# Design review: a minibinder against a Bacteroides RagB/SusD family protein

The binder covered a mostly helical surface near the C-terminal end of the target sequence, where leucine, tryptophan, valine and methionine side chains formed a nonpolar strip bordered by arginines and glutamates. The target was a RagB/SusD family nutrient uptake outer membrane protein from Bacteroides, and the sequence used may represent a single domain.

Target sequence: MDNVWAGMTEALTDQLKYGSYNYMAKCQIPSEIAYGGSVLTVNYVSTYLGNWGTMYEYVRRVNEGINKLKKYASFGQADEERLEAEMRFFRGYLYTDLLKRYKEVIIYDENLDNIKKDMPVSSEADGWNFVYNDLKYAGEHLPVDKTPNGRLTSGAAYAMLSRAMLYAERWDDARIAAEKVMEWVMN

Starting minibinder, 67 residues: MSLAEVFREILEIALEKKTAKRRKFIELLVELLVEAVKSEELREELEEIFREIFPGEGEELIKKFRR

The two are predicted to dock like this:
């Protein structure tokens, strides 16, 4: 996790000239979790806000990266698709972890104008569809080469997709993704 | 992470699910691996994983894997 994220974030930040200060903006946290109430406040806050805060900061950085890539990049279509695929792999990874724990979460995508103070949670099914679309895109647009300089590959994305779909109990989708991993092995 | 460890993680998640659908998934995956895996080294790694994950049934799966 950290090695893949650190390498991708540093390279992406250099290419997109991403400002470091803007990630310091407050995370949008659902009021029922942040102000939530009757549960033991210290443990509840450290369990949810600590994890949510860090994870939603990464989600925000990814969404800003994809947004800037789509609006401003001109490296050539293949390189742009590969960069988007890497960011969508990471977003799919983050949301897989969130959905495993919470089932219904707020989904933030690269359409930054849609972010509102009172964002509703999405259904579990919509959450897993969001993950599916991200990880499938990553599988389709990451390189198949098994020897690269530590960067993500198509096989890694399909392996993550198979795992995510098992957590979603989408057994046919998990099988199809596992078949893609096996096709990657054979090539 | 090795390719054998990738499939180990997939199998372990499937085994955590308490539904009859996991058995069909696992059987299909083993059948696909038998057809796809040509490396003796990868085959031996997968057989070790089958013995660890399926202690009572691992030898039957290994027989399918070696056919």
């Amino acid at each position: 996790m950290d090695n893949v994220w650190a390498g991708m974030t540093e390279a992406l930040t250099d290419q997109l000239k991403y400002g470091s200060y803007n990630y310091m903006a407050k995370c949008q946290i659902p009021s029922e979790i942040a102000y939530g109430g009757s549960v033991l406040t210290v443990n509840y806050v450290s369990t949810y806000l600590g994890n949510w805060g860090t994870m939603y900061e990464y989600v925000r950085r990814v969404n800003e990266g994809i947004n800037k890539l789509k609006k401003y990049a001109s490296f050539g279509q293949a390189d742009e698709e590969r960069l988007e695929a890497e960011m969508r792999f990471f977003r799919g990874y983050l949301y897989t972890d969130l959905l495993k724990r919470y089932k219904e979460v707020i989904i933030y995508d690269e359409n930054l104008d849609n972010i509102k103070k009172d964002m509703p949670v999405s259904s579990e099914a919509d959450g897993w569809n969001f993950v599916y679309n991200d990880l499938k895109y990553a599988g389709e647009h990451l390189p198949v080469d098994k020897t690269p300089n530590g960067r993500l590959t198509s096989g890694a994305a399909y392996a993550m997709l198979s795992r995510a779909m098992l957590y979603a109990e989408r057994w046919d989708d998990a099988r199809i993704a596992a078949e893609k991993v096996m096709e990657w092995v054979m090539n | 992470m090795s390719l054998a460890e990738v499939f180990r993680e997939i199998l372990e998640i499937a085994l955590e699910k308490k539904t009859a659908k996991r058995r069909k998934f696992i059987e299909l995956l083993v059948e696909l691996l038998v057809e796809a895996v040509k490396s003796e080294e990868l085959r031996e790694e997968l057989e070790e994983i089958f013995r660890e994950i399926f202690p009572g049934e691992g030898e039957e799966l290994i027989k399918k894997f070696r056919r």

All structures and outcomes here were computed rather than measured, and real binding may differ.

In the starting complex, the binder's first helix placed L3 and F7 against the target's V181, M182 and V185 patch, and E9, I10, I13 and A14 along the target helix running through S162 to Y167. The following loop and the start of the second helix surrounded target W171, and the rest of that helix ran past target R175, E179, M182 and M186. Each variant was made from the best design at the time, called the parent sequence, and compared with it.

## L3Y, K21N and F25D

This variant's affinity was estimated to be far lower than that of the parent sequence. In the parent, binder L3 rested on target V185, K21 lay against target W171, and F25 sat among target L166, W171, A174 and R175. The variant could not be placed reliably on the target. Putting a charged aspartate in the largely nonpolar site of F25 was a plausible cause, although its effect was not separated from the other two replacements.

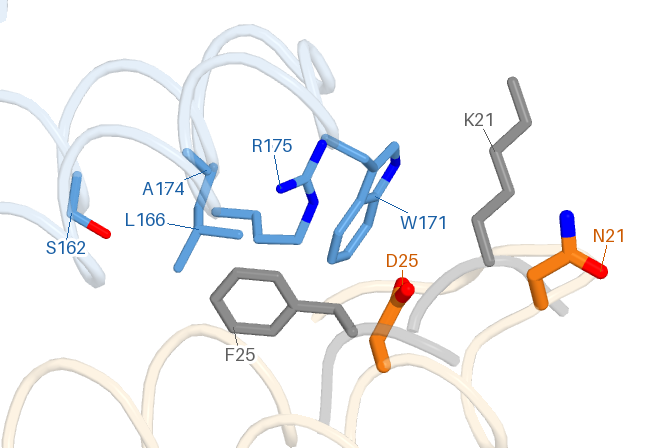
F25D and K21N overlaid on the parent pose, with old side chains in gray, new ones in orange, and target S162, L166, W171, A174 and R175 in blue. Dashes in these pictures mark polar contacts in a single prediction; the text goes by what most predictions agree on, which may be fewer bonds.

## I13D, K17I and L33V

In simulations of the complex, this variant was predicted to bind much less favorably than the parent sequence. Binder I13 had covered target R163, L166 and Y167, the loop residue K17 had touched target E169 and W171, and L33 had met target M182. No dependable binding arrangement emerged. Aspartate might seem a good partner for the target's arginine, but it offers little to the neighboring leucine and tyrosine, which may have contributed to the loss.

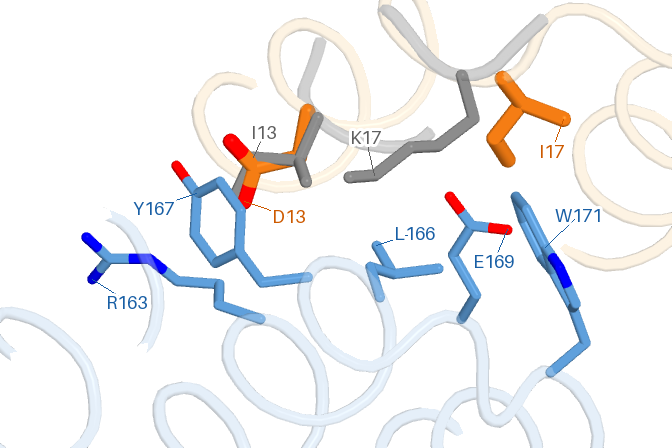
K17I and I13D superimposed on the parent pose beside target R163, L166, Y167, E169 and W171.

## K17S

Our model estimated that K17S sharply diminished binding. The binder's loop lysine had reached target E169 and W171, and with serine the binder's position became uncertain. Shortening the side chain may have removed support that nothing else in this version of the binder supplied, but there were no reliable new contacts to confirm that.

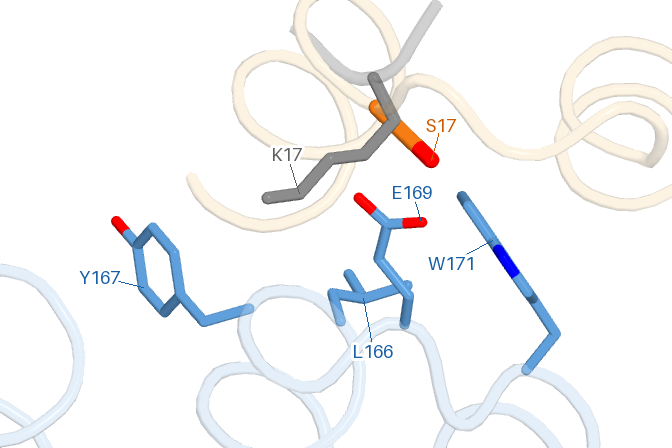
K17S laid onto the parent pose near target L166, Y167, E169 and W171.

## F7M, L33Q and A36E

The estimated affinity of this variant fell far below that of the parent sequence. All three binder positions had faced nonpolar target residues: F7 met V181 and M182, L33 met M182, and A36 met M186. The model found no convincing complex. Glutamine and glutamate probably suited this methionine-rich surface poorly, though the simultaneous loss of the aromatic ring could also have mattered.

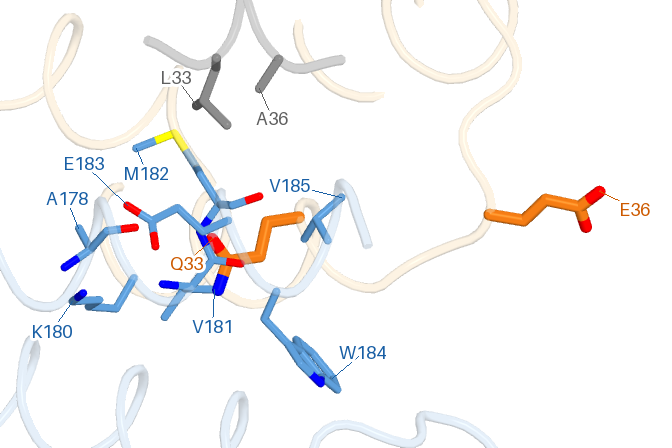
A36E and L33Q overlaid on the parent pose, with target residues including A178, V181, M182 and V185.

## R22K

In simulations, the R22K variant was predicted to bind far less favorably than the parent sequence. R22, early in the binder's second helix, had lain against target W171, and the lysine variant had no well-defined placement. Since the positive charge was retained, the result suggested a role for arginine's length or its flat guanidinium group, which can pack against an aromatic ring.

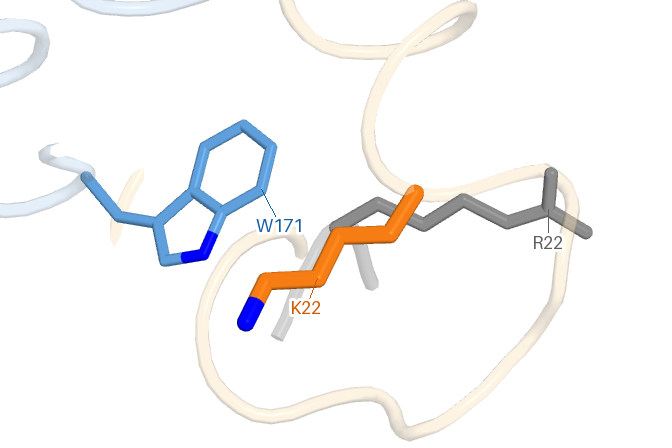
R22K beside target W171.

## K17R, K21N and L29M

Our model estimated that these replacements together greatly weakened binding. Binder K17 and K21 had both touched target W171, with K17 also reaching target E169, while L29 had rested on target M182. The new contacts could not be established. Two replacements broadly preserved their chemistry and K21N removed both length and charge, but the old contacts did not reveal which was responsible.

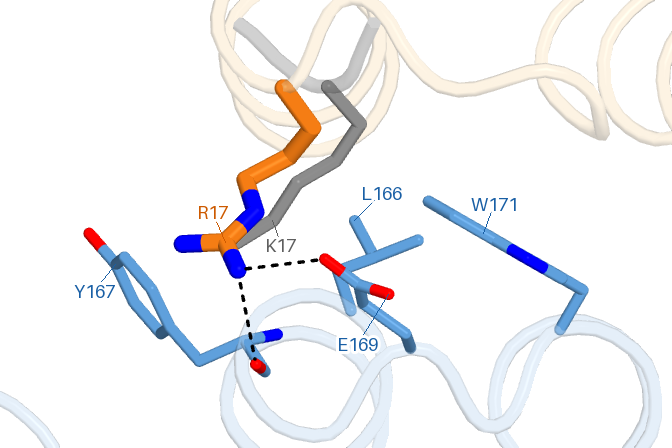
K17R with target L166, Y167, E169 and W171.

## R22I

The R22I variant's affinity was estimated to be much lower than that of the parent sequence. Removing the binder arginine that met target W171 again left the complex unresolved. Neither lysine's charge nor isoleucine's nonpolar bulk had substituted for it, which strengthened the inference that the shape of arginine mattered here.

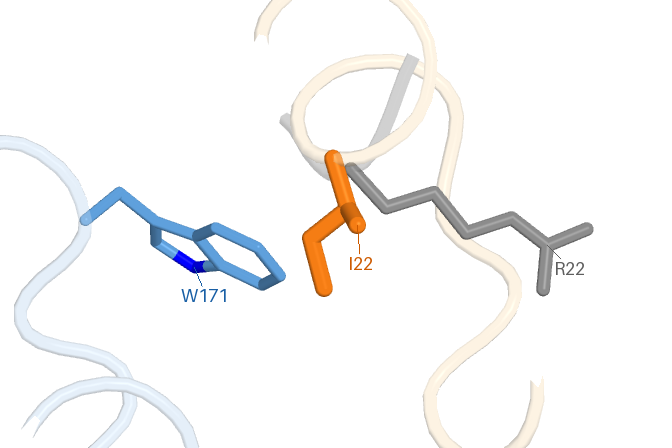
R22I superimposed on the parent pose next to target W171.

## E16S, F25L and L32Y

The simulated complex was predicted to be far less favorable with this variant than with the parent sequence. Binder E16 had only grazed target Y167, whereas F25 had filled the space beside target L166 and W171, and L32 had lain across target E179 and M182. No trustworthy pose was obtained. Leucine may have underfilled the phenylalanine site, or tyrosine may have been too bulky at position 32. Serine also favors a helix less than glutamate does.

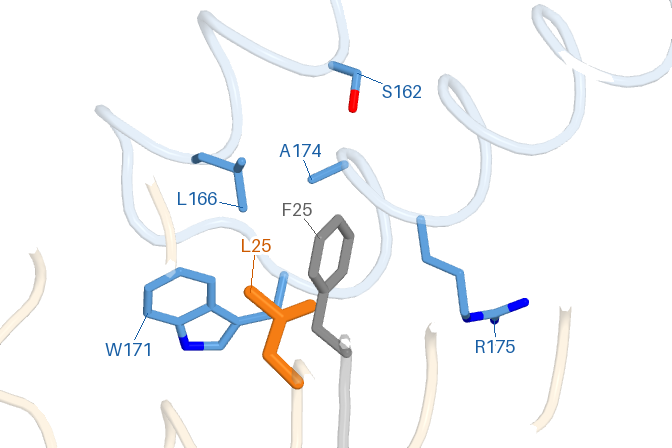
F25L among target S162, L166, W171, A174 and R175.

## K17S, T19D and L29V

Our model estimated that this combination boosted binding, and it became the parent sequence. In the binder's loop, S17 kept contact with target W171 but no longer packed against target E169. D19 lay against the same tryptophan as threonine had, and added a hydrogen bond to it, despite sitting near the like charge of target E169. On the second helix, V29 only brushed target A178, where leucine had reached target M182. Binder A14 also lost contact with target W171, and binder A36 with target M186.

The new hydrogen bond was an attractive explanation, because a carboxylate can accept one from the indole NH of tryptophan, but T19D was never tested alone. K17S by itself had been strongly unfavorable in the predictions, so its effect appeared to depend on the replacements that accompanied it.

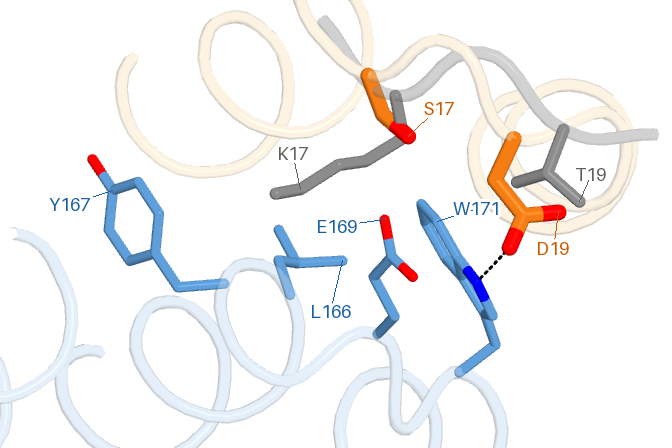
K17S and T19D beside target L166, Y167, E169 and W171.

## L32K

The L32K variant's affinity was estimated to be far higher than that of the new parent sequence. In that parent, L32 on the binder's second helix touched target E179 alone. Lysine lay against both target E179 and M182, while binder A36 lost a contact with that methionine.

Lysine probably suited this boundary between charged and nonpolar surface: its methylene groups can cover a methionine while its amine remains exposed near a glutamate. No salt bridge was seen, so any benefit from charge attraction remained an inference. L32K was carried forward with K17S, T19D and L29V.

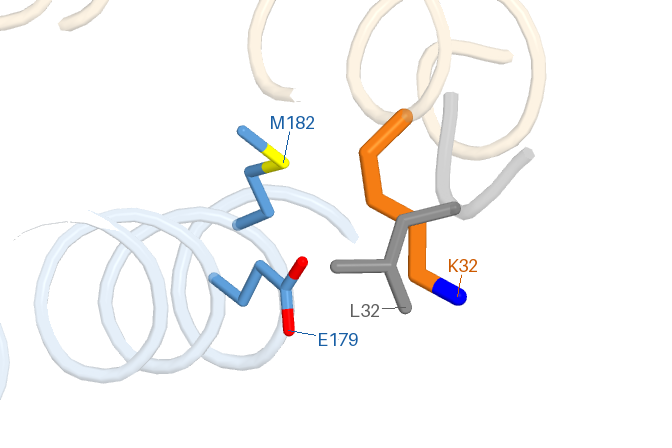
L32K with target E179 and M182.

## K63R

In simulations, the K63R variant was predicted to bind about as favorably as the parent sequence. Position 63 lay on the binder's fourth helix, where neither lysine nor arginine made persistent contact with the target. A charge-preserving replacement away from the interface had little evident means of affecting binding, and it was not retained.

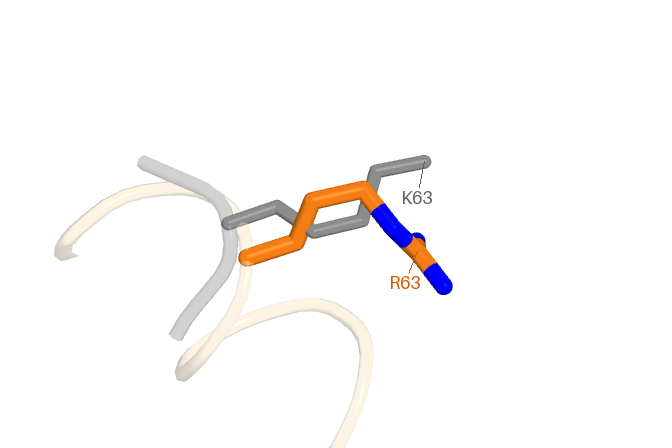
K63R, with no target residue near enough to be drawn.

## I10W

Our model estimated that I10W left binding essentially unchanged. On the binder's first helix, isoleucine had touched target S162. Tryptophan hydrogen-bonded to that serine and extended across target L166, A178, V181 and M182. The binder shifted, and its S17 gained a hydrogen bond to target E169, but F7 left target V181 and M182, and A14 left target L166. The large ring seemed to gain its contacts at the expense of existing ones, and the parent sequence was kept.

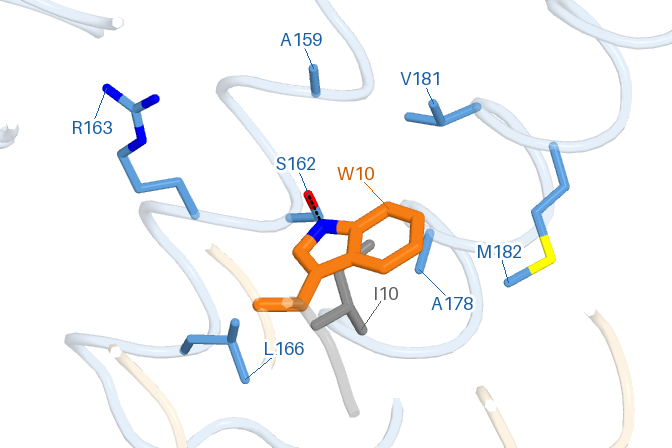
I10W among target residues including S162, L166, A178, V181 and M182.

## E9D, I10N and K21E

This variant's estimated affinity was lower than that of the parent sequence. Binder D9 preserved the salt bridge to target R163 and also touched target W5. N10 exchanged isoleucine's packing on target S162 for a hydrogen bond and met target L166, while E21 stayed against target W171.

The binder moved, bringing its L3 onto target M182 and its V6 onto target A159 and V181. As with I10W, binder F7 and A14 lost their nonpolar contacts. The new interactions apparently did not compensate this time, though no single replacement could be blamed.

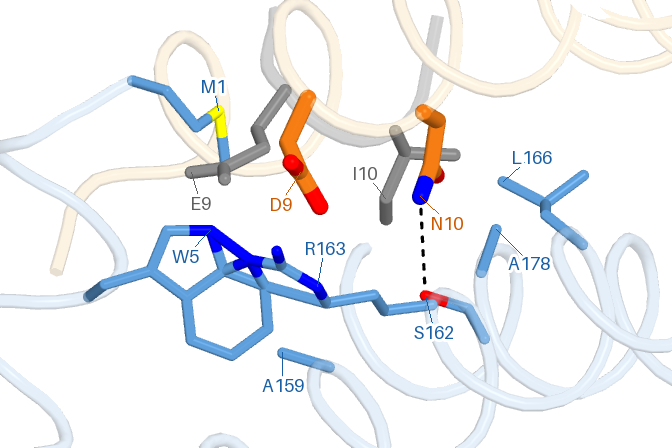
I10N and E9D with target residues including W5, A159, S162, R163 and L166.

## E9R, L28I and K32H

In simulations, this variant was predicted to bind much less favorably than the parent sequence. Binder E9 had formed the salt bridge with target R163, L28 had leaned on target R175, and K32 had spanned target E179 and M182. The variant's placement was too uncertain to interpret. Reversing the charge at position 9 could have turned attraction into repulsion, and histidine lacks the reach and dependable charge of lysine, but neither explanation was tested separately.

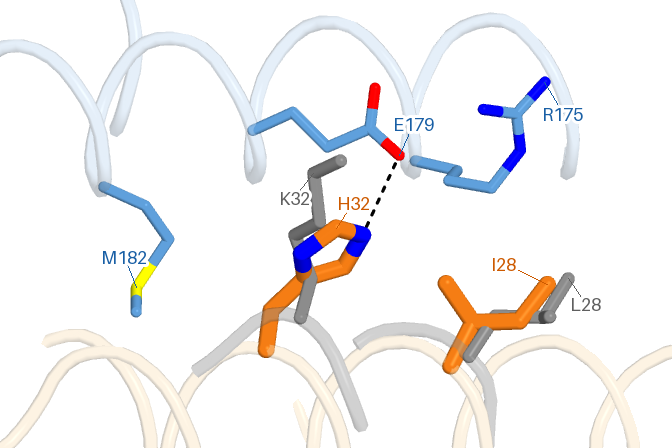
K32H and L28I near target R175, E179 and M182.

## I13V, R22W and L33F

Our model estimated that these replacements severely reduced binding. In the parent sequence, binder I13 met target R163, L166 and Y167, R22 met target W171, and L33 met target M182. No reliable complex was predicted for the variant. The result agreed with the earlier losses on replacing R22, although a smaller side chain at position 13 or a larger one at 33 could have added to the cost.

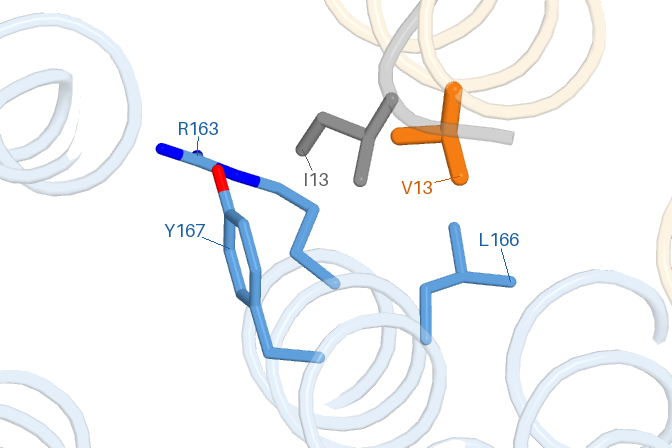
I13V laid onto the parent pose beside target R163, L166 and Y167.

## F7K, R22K and L33V

The affinity of this variant was estimated to be far below that of the parent sequence. Binder F7 and L33 had shared target M182, with F7 also covering target V181, and R22 had flanked target W171. The model could not settle on a placement. R22K had already produced a large predicted loss in the starting design, so this result said little about the separate costs of a charge at position 7 or a shorter residue at 33.

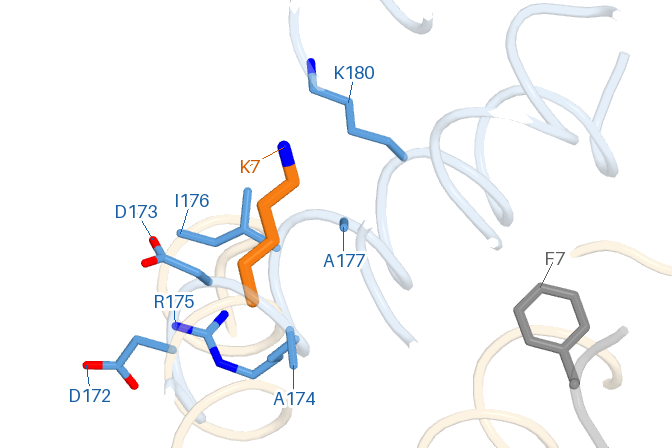
F7K overlaid on the parent pose, with target residues including D172, D173, R175, I176 and K180.

## F7L

In simulations, the F7L variant was predicted to bind less favorably than the parent sequence. Phenylalanine on the binder's first helix had covered target V181 and M182, whereas leucine made only glancing contact with M182. Both side chains are nonpolar, so the loss probably reflected the reach and broad face of the ring. F7 was retained.

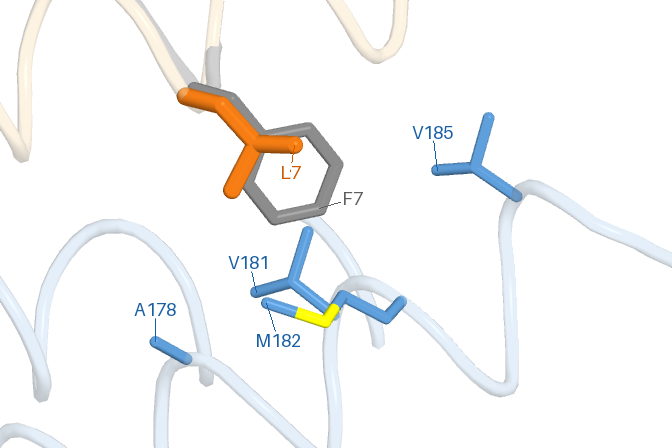
F7L with target A178, V181, M182 and V185.

## The final design: K17S, T19D, L29V and L32K

The best design carried these four replacements. It was predicted to bind far better than the starting design, and its interface was modelled with confidence.

Final sequence: MSLAEVFREILEIALESKDAKRRKFIELVVEKLVEAVKSEELREELEEIFREIFPGEGEELIKKFRR

In the final model, binder S17, D19, K21, R22 and F25 surrounded target W171, while F7, V29, K32 and L33 gathered around target M182. Binder L3 lay on target W184 and V185, L42 from the third helix also reached V185, and A36 met target M186. The contacts of binder V29 and A36 had varied between models and were therefore less certain.

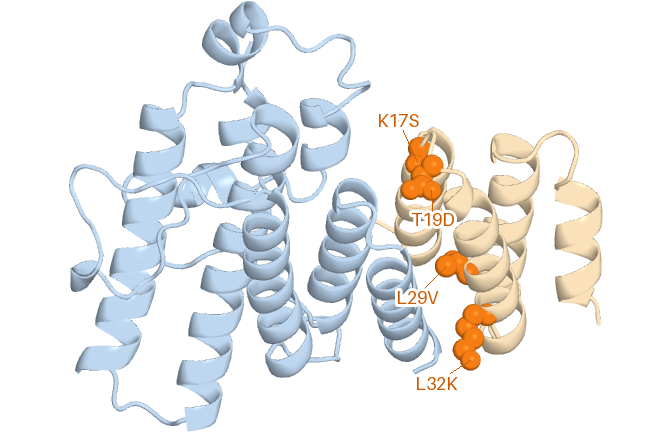
The final complex, with the target in pale blue, the binder in pale orange, and the K17S, T19D, L29V and L32K side chains as orange spheres.

## What the target wanted from a binder

The predictions favored a binder that enclosed both W171 and M182 of the target. Around the tryptophan, they favored arginine at binder position 22 and a loop with a hydrogen-bonding aspartate at 19, the latter supported only in combination with S17 and V29. Binder F25 and I13 supplied broad nonpolar packing nearby, and E9 paired with target R163. Keeping an aromatic ring, a branched nonpolar side chain and an acid at those respective positions fitted the results, although none was replaced alone.

Around the methionine, the predictions favored phenylalanine over leucine at binder position 7 and, strongly, lysine over leucine at 32, beside target E179. Leucine remained the best-supported choice at 33. Binder position 10 accommodated tryptophan without a net gain.

The predictions argued against replacing R22, shrinking F7, or introducing S17 without its companion replacements. Less directly, they also disfavored placing charged or polar groups against the target's nonpolar strip at binder positions 7, 13, 25, 33 and 36, and they gave no reward for new contacts that came with displacing F7 and A14.